User: The target is Immunity protein 22 from Bacillales.

Target sequence: MEIMSKVNVWIGISNVDNDIFNEYFKIDYSDPDMDIDDPKYKICEFCKDINEKVYDEDWIGVYWQDKLTDVDEFIEELSVEDETMVEIKKICIHKGLDKVNTMFYYFDPEIEITDVNKLYNGLHYIGLFDTDF

Starting minibinder: SEKMEREVALYELMMELADELLAETSDYDETAGRIIELAAEAERVAEDEERGFVGRVKDYVADLLAEAKEAPKKPRYILLKRIHVIFYSMKNR

All structures and binding outcomes discussed here are computed predictions, not measurements.

The first mutant carries K73Y and K74Y in helix 4. Binder K73 forms a salt bridge with target D35, while K74 hydrogen-bonds to the target backbone at D28 and D31. What's the predicted effect on binding?

Reply: Negative. The tyrosines add packing, Y73 on target M34 and Y74 on Y29, P32 and I36, but the salt bridge and those hydrogen bonds disappear. The packing probably doesn't make up for them. The starting design remains the incumbent, the best so far.

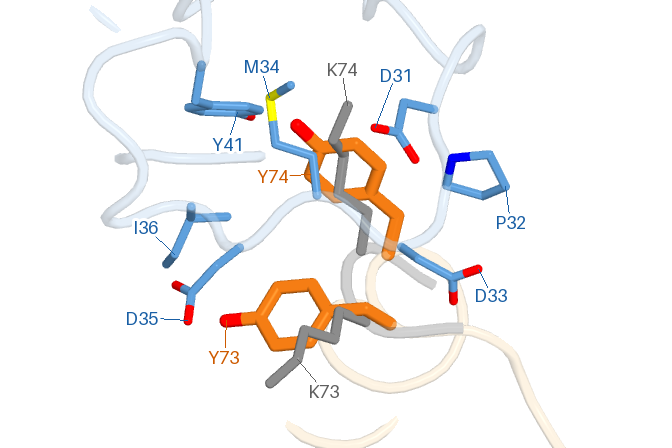
K73Y and K74Y near target P32, D35 and Y41, with old side chains gray, new ones orange and target residues blue. Only one of the repeated predictions is pictured each time, with dashes for its possible hydrogen bonds; the discussion ignores those that don't recur across predictions.

User: In helix 4, binder Y77 rests on target I36 and V54, and binder I86 on target I3 and W59. Does Y77F with I86L weaken or strengthen the modelled association?

Reply: It weakens it greatly, and no reliable bound structure emerges. Both substitutions look conservative, so the tyrosine hydroxyl or the isoleucine's shape may matter, but their effects can't be separated.

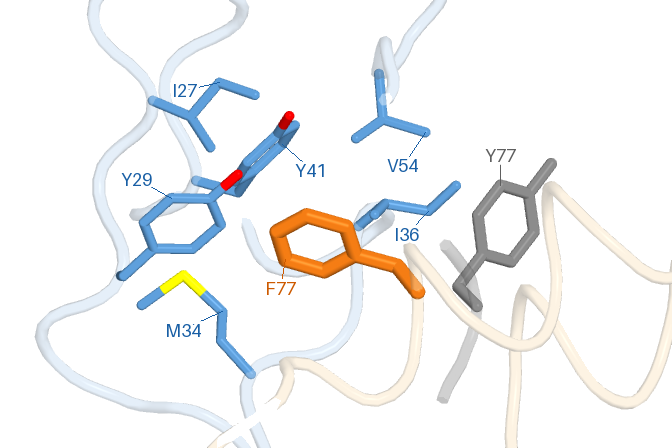
Y77F near target Y29, I36, Y41 and V54.

User: Binder E50, in helix 3, has no stable target contact, and S89, in helix 4, only grazes target I3, M4, S5 and P109. Is E50M with S89T likely to strengthen binding?

Reply: Yes, it's predicted to, and this mutant becomes the incumbent. T89 settles against target M4, perhaps through its extra methyl group. M50 makes no lasting contact, though removing a negative charge could also help against this acidic target.

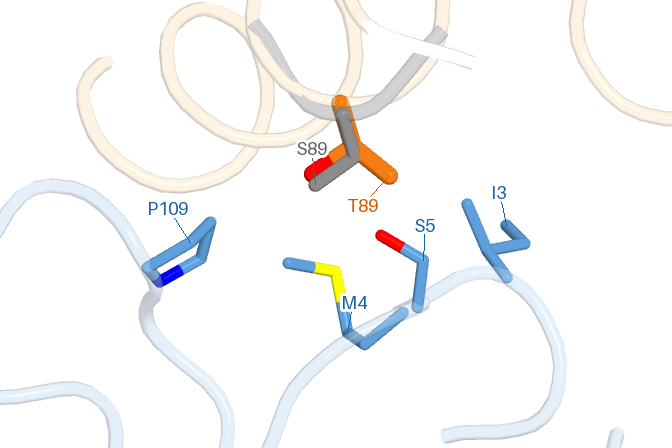
S89T beside target I3, M4, S5 and P109.

User: Assume K73A and Y77W are introduced, replacing the lysine paired with target D35 and the tyrosine on target I36 and V54. Is binding predicted to drop?

Reply: Yes, it's predicted to drop. W77 touches the same residues as the tyrosine, while A73 keeps a backbone hydrogen bond with target P32 but loses the salt bridge. That loss may contribute, as may the bulkier ring.

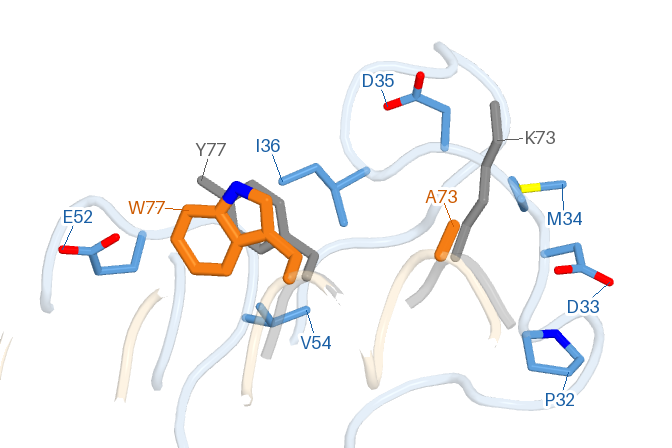
K73A and Y77W with target P32, D35, I36 and V54.

User: Binder K73 pairs with target D35, and Y88, in helix 4, lies against target P109 and E110. What's the computed effect of K73R with Y88F?

Reply: Neutral, so the incumbent stays. R73 preserves the salt bridge and backbone hydrogen bonds, and F88 preserves the ring's packing. This suggests that either positive side chain serves at 73 and that the hydroxyl at 88 adds little.

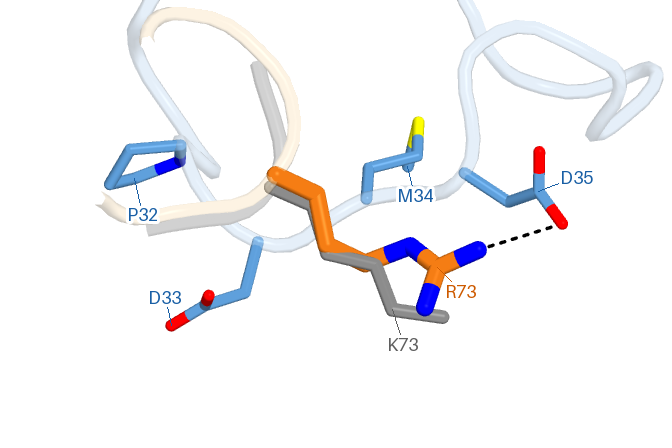
K73R beside target P32, D33, M34 and D35.

User: Binder K74 hydrogen-bonds to the target backbone and touches Y41, while Y77 covers target I36 and V54. Does K74R with Y77E weaken or strengthen the association?

Reply: It's predicted to weaken it sharply. R74 makes broad contact, including target Y29, P32 and I36, but E77 loses target V54. A likely cost is placing a carboxylate on a hydrophobic patch of an acidic surface, although the arginine may share the blame.

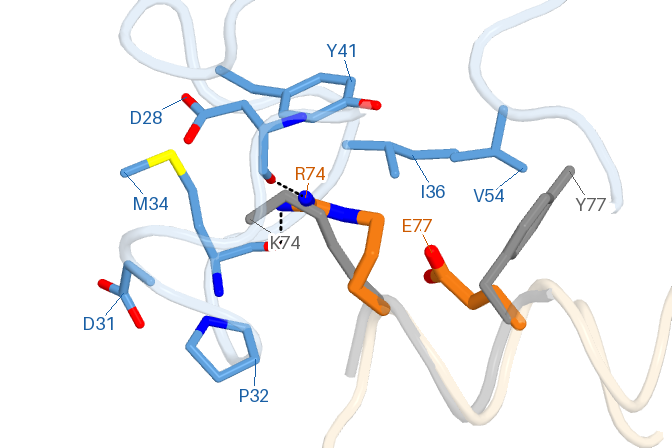
K74R and Y77E among target D28, M34, I36, Y41 and V54.

User: Binder E5, in helix 1, has no persistent target contact, and P72, in the loop before helix 4, touches target P32. Is E5R with P72D likely to strengthen binding?

Reply: Yes, the prediction improves, and both substitutions enter the incumbent. R5 makes no stable contact, and D72 still touches target P32. Binder K73 and K74 trade some hydrogen bonds for packing, and binder E24 sits near the like-charged target D35. These contacts don't clearly explain the gain.

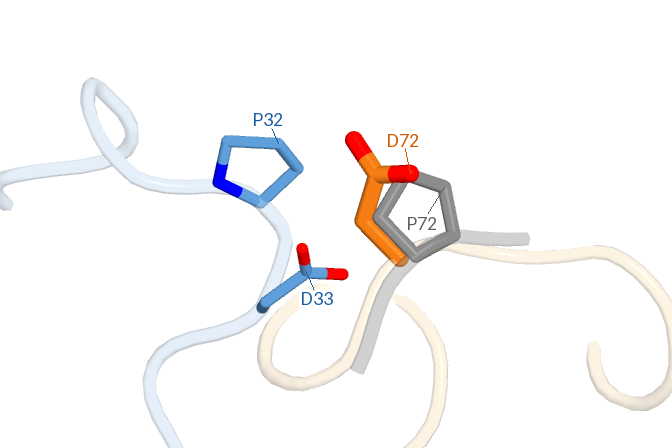
P72D beside target P32 and D33.

User: Suppose A9P and K74I are introduced. Binder A9, in helix 1, has no regular target partner, while K74 now touches target D28, Y29, Y41 and V54 and hydrogen-bonds to the backbone of D31 and M34. Is binding predicted to drop?

Reply: Yes, steeply, and the binder can't be placed with confidence. Proline may disrupt helix 1, since it lacks the backbone hydrogen that a helix uses. That leaves the effect of isoleucine at 74 uncertain.

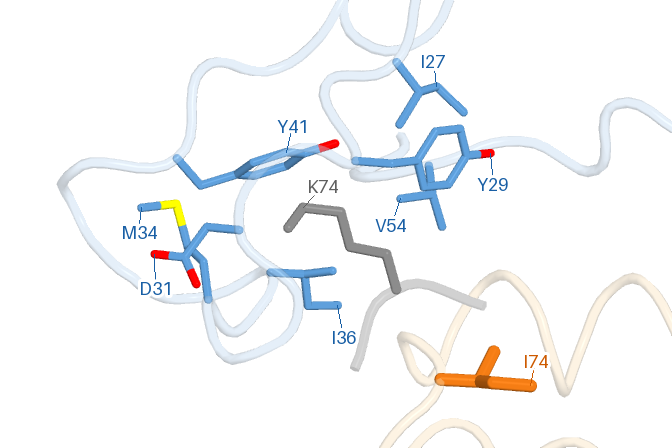
K74I overlaid on the earlier design's pose, near target Y29, D31, M34 and Y41.

User: Binder K73 pairs with target D35, and I78, in helix 4, sits against target Y29, V54 and D56. How do K73P and I78R affect predicted binding?

Reply: Neutrally, and neither is kept. P73 gives up the salt bridge and the backbone hydrogen bond to target P32. R78 gains a hydrogen bond to target Y29 and a salt bridge with E57, so gains and losses may cancel.

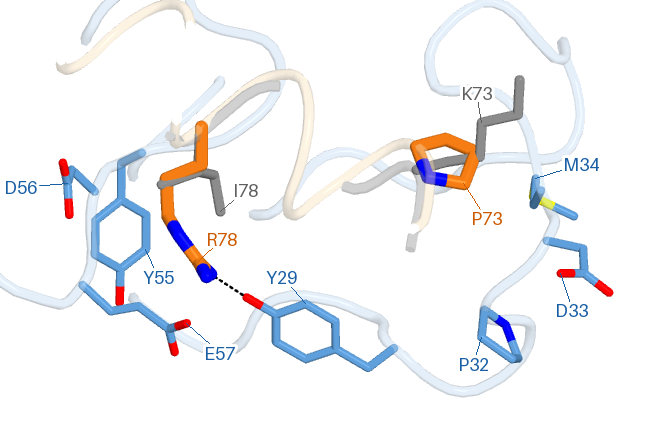
K73P and I78R with target Y29, P32, D56 and E57.

User: Binder D72 touches target P32, and K73 lies along target P32 through D35. Does the D72P and K73G mutant weaken or strengthen the association?

Reply: It weakens the predicted association. Both new residues only brush the target loop, and the salt bridge to D35 is gone. Glycine offers no side chain for packing and may also loosen the start of helix 4.

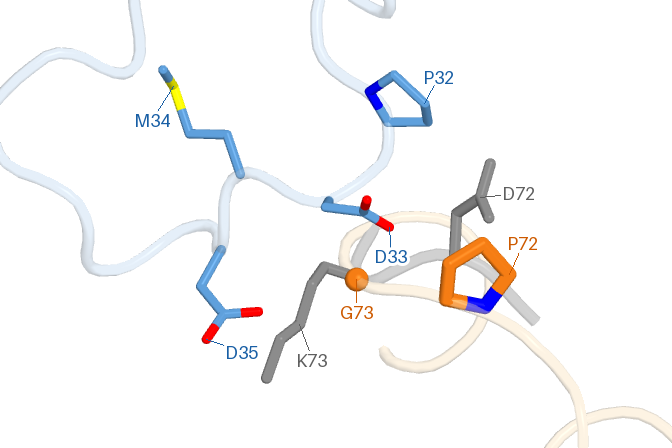
D72P and K73G beside target P32, D33, M34 and D35.

User: Is D72M with V85P likely to strengthen binding? Binder D72 meets target P32, and V85, in helix 4, nestles against target W59, D108, P109 and E110.

Reply: No, binding is expected to be far weaker, with no dependable bound arrangement. Proline inside the main contact helix probably distorts it, though the methionine's part is unknown.

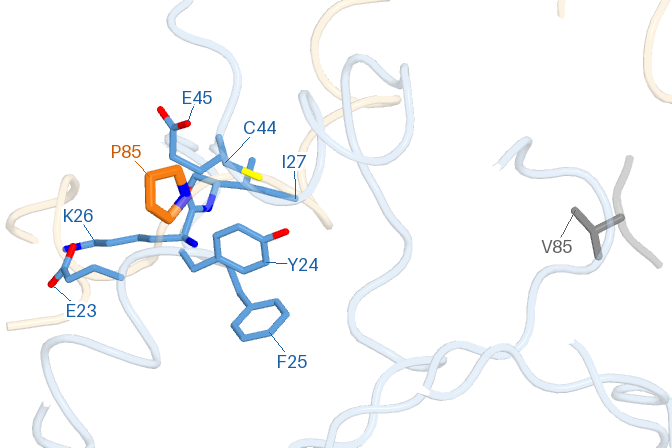
V85P overlaid on the earlier design's pose, with target E23 through I27, C44 and E45.

User: Assume F53H and D72P are introduced. Binder F53, in helix 3, leans on target M1 and I3, and D72 on target P32. Is binding predicted to drop?

Reply: Yes, it's predicted to fall. H53 keeps target I3 but exchanges M1 for E2, while P72 still meets target P32. The more polar ring may suit those hydrophobic target side chains less well, but it isn't tested alone.

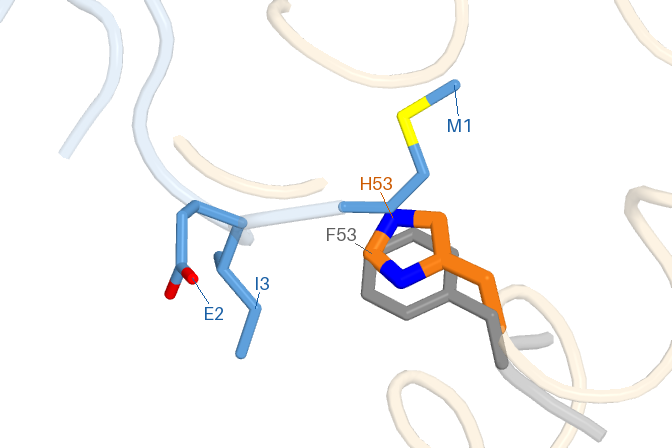
F53H beside target M1, E2 and I3.

User: Binder I78 contacts target Y29, V54 and D56, and H84, also in helix 4, hydrogen-bonds to target E110. What's the predicted effect of I78Y with H84K?

Reply: Strongly negative. There is no trustworthy complex from which to read contacts. A rigid tyrosine ring may fit poorly where flexible arginine is tolerated, or lysine may miss the histidine's hydrogen-bond geometry.

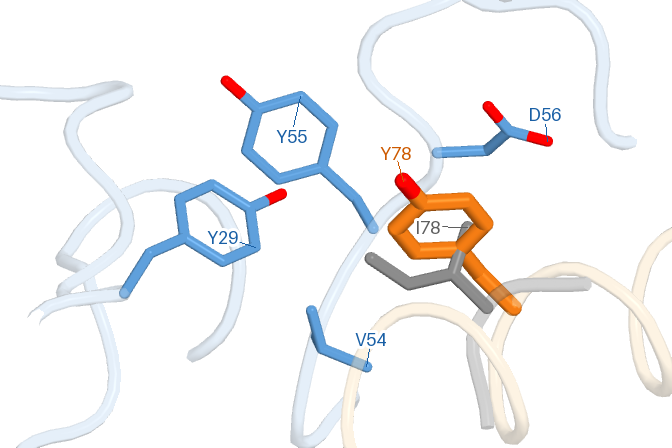
I78Y among target Y29, V54, Y55 and D56.

User: Binder K73 pairs with target D35, while R82, in helix 4, forms salt bridges with target D56 and D58 and rests on W59. Does K73V with R82W weaken or strengthen the association?

Reply: It weakens the computed association severely, leaving the binder's placement uncertain. Both substitutions remove positive charges facing target aspartates, a plausible cause, and tryptophan may also crowd the site.

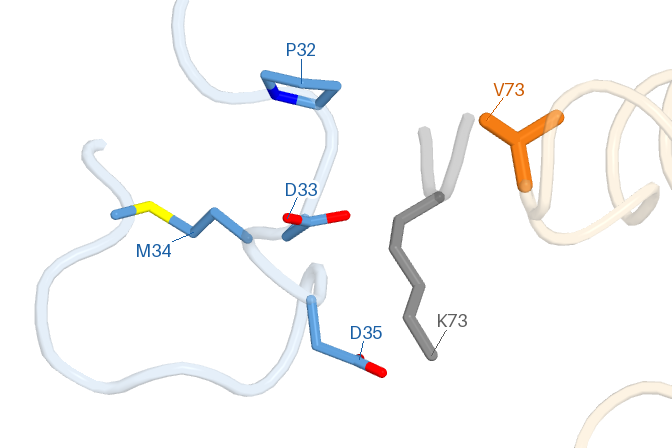
K73V overlaid on the earlier design's pose, beside target P32 through D35.

User: Binder K74 reaches target D28, Y29, Y41 and V54, and Y88 covers target P109 and E110. Is K74Q with Y88R likely to strengthen binding?

Reply: No, it's predicted to be much weaker. Q74 keeps the hydrogen bonds to the target backbone at D31 and M34 but loses D28, Y29 and V54. R88 loses target P109 and forms no salt bridge with E110. Reduced packing at either site could be responsible.

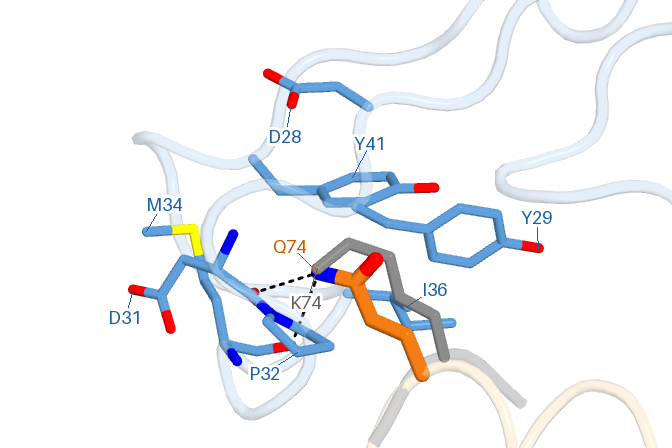
K74Q among target Y29, D31, P32, M34 and Y41.

User: Suppose M15H and K81A go in. Binder M15, in helix 1, skims target E110, and K81, in helix 4, forms a salt bridge with target E52. Is binding predicted to drop?

Reply: Yes, by a large margin. H15 gains a hydrogen bond to target E110, but A81 has no stable contact. This suggests that the salt bridge is valuable, though histidine could also disturb the binder's own packing.

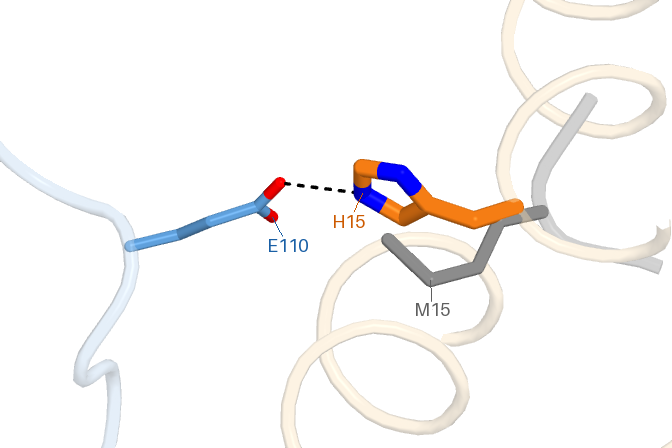
M15H beside target E110.

User: Binder K74 lies by target Y29 and Y41 and bonds to the backbone of D31 and M34, while R82 pairs with target D56 and D58. What's the modelled effect of K74W with R82K?

Reply: Strongly negative. W74 packs widely, adding target I27, P32 and I36, but loses those hydrogen bonds. K82 retains the salt bridges but no longer packs against target D58. Tryptophan may be too bulky, or arginine's flat end may matter beyond its charge. The contacts don't settle which.

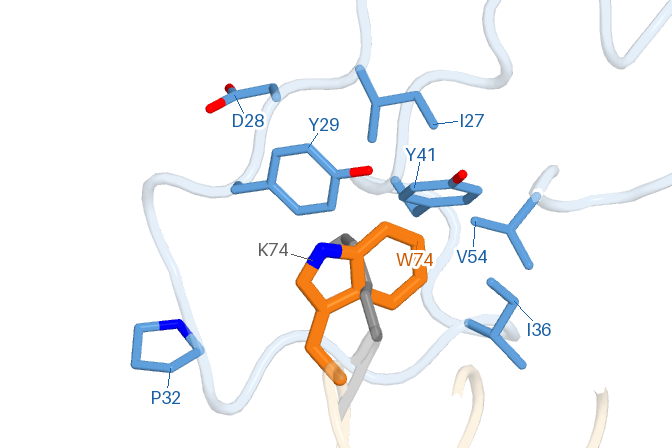
K74W among target I27, Y29, P32, I36, Y41 and V54.

User: Binder D72 touches target P32, and K74 has those same hydrogen bonds and touches target D28, Y29, Y41 and V54. Does D72P with K74L weaken or strengthen the association?

Reply: It's predicted to strengthen it, making this mutant the incumbent. P72 stays on target P32, and L74 rests on target Y29 and Y41 without the lysine's hydrogen bonds. Elsewhere, binder T89 touches target M4 again, and binder E24 is no longer near target D35. Leucine may suit the aromatic rings without the cost of burying a charge. D72P also appears in losing mutants, which points toward the leucine without isolating it.

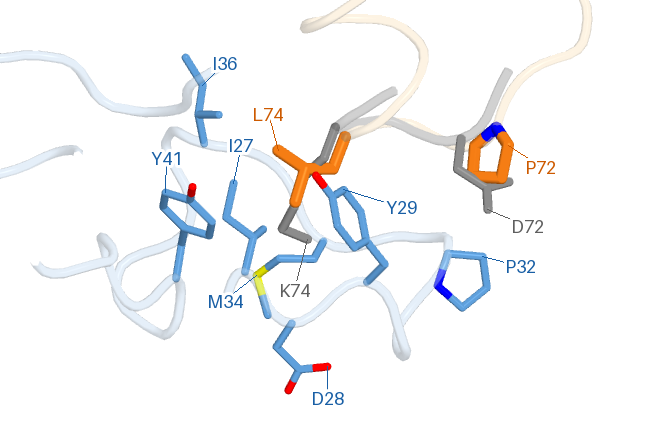
D72P and K74L with target Y29, P32, I36 and Y41.

User: Binder Y60, in helix 3, lies on target M1 and I3, and P75, in helix 4, on target Y29. Is Y60V with P75I likely to strengthen binding?

Reply: No, it's expected to weaken it. I75 still touches target Y29, but V60 loses target M1, and binder I86 loses target W59. Valine may be too short to replace the ring, or removing the proline may shift helix 4.

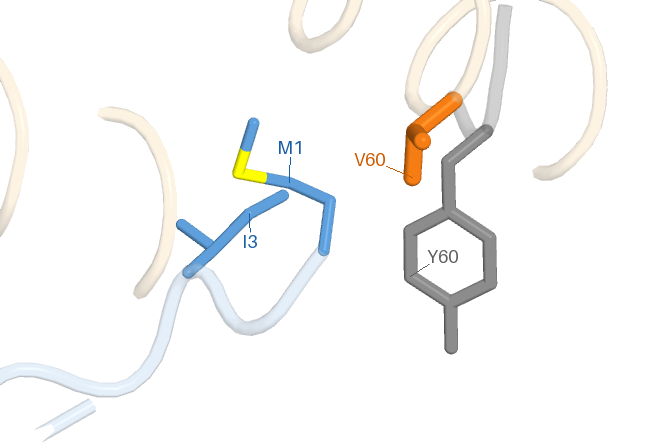
Y60V beside target M1 and I3.

User: Which design comes out best overall?

Reply: The one carrying E5R, E50M, K74L and S89T, with position 72 back at its original proline. It is predicted to bind far better than the start, and its interface is modelled with confidence.

Final sequence: SEKMRREVALYELMMELADELLAETSDYDETAGRIIELAAEAERVAEDEMRGFVGRVKDYVADLLAEAKEAPKLPRYILLKRIHVIFYTMKNR

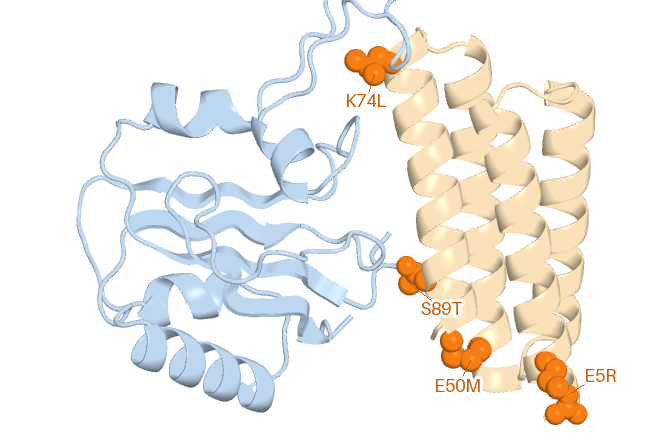
The whole final complex, with the target pale blue, the binder pale orange and side chains that differ from the start as orange spheres.

User: What does this target want from a binder?

Reply: The predictions favor a helix 4 that combines positive charges with well-fitted hydrophobic side chains, though paired substitutions make each position's preference an inference. Binder K73 pairs with target D35, K81 with target E52, and R82 with target D56 and D58. Arginine also serves at 73, and losing that charge is tolerated in the mutant that adds arginine at 78.

For packing, they favor medium-sized leucine at 74 against target Y29 and Y41, tyrosine at 77 on target I36 and V54, and isoleucine at 78 on target Y29 and V54. Binder V85 and I86 meet target W59, and H84 hydrogen-bonds to target E110. An aromatic ring at 88 covers target P109, and threonine at 89 reaches target M4. From helix 3, aromatic F53 and Y60 cover the target's N-terminal residues.

The predictions disfavor mutants with proline deep within a helix, glutamate at 77, large aromatics at 74 or 78, or no positive charge at 81 or 82. They also argue against simply adding contacts, since the favored leucine at 74 touches less of the target than the lysine it replaces.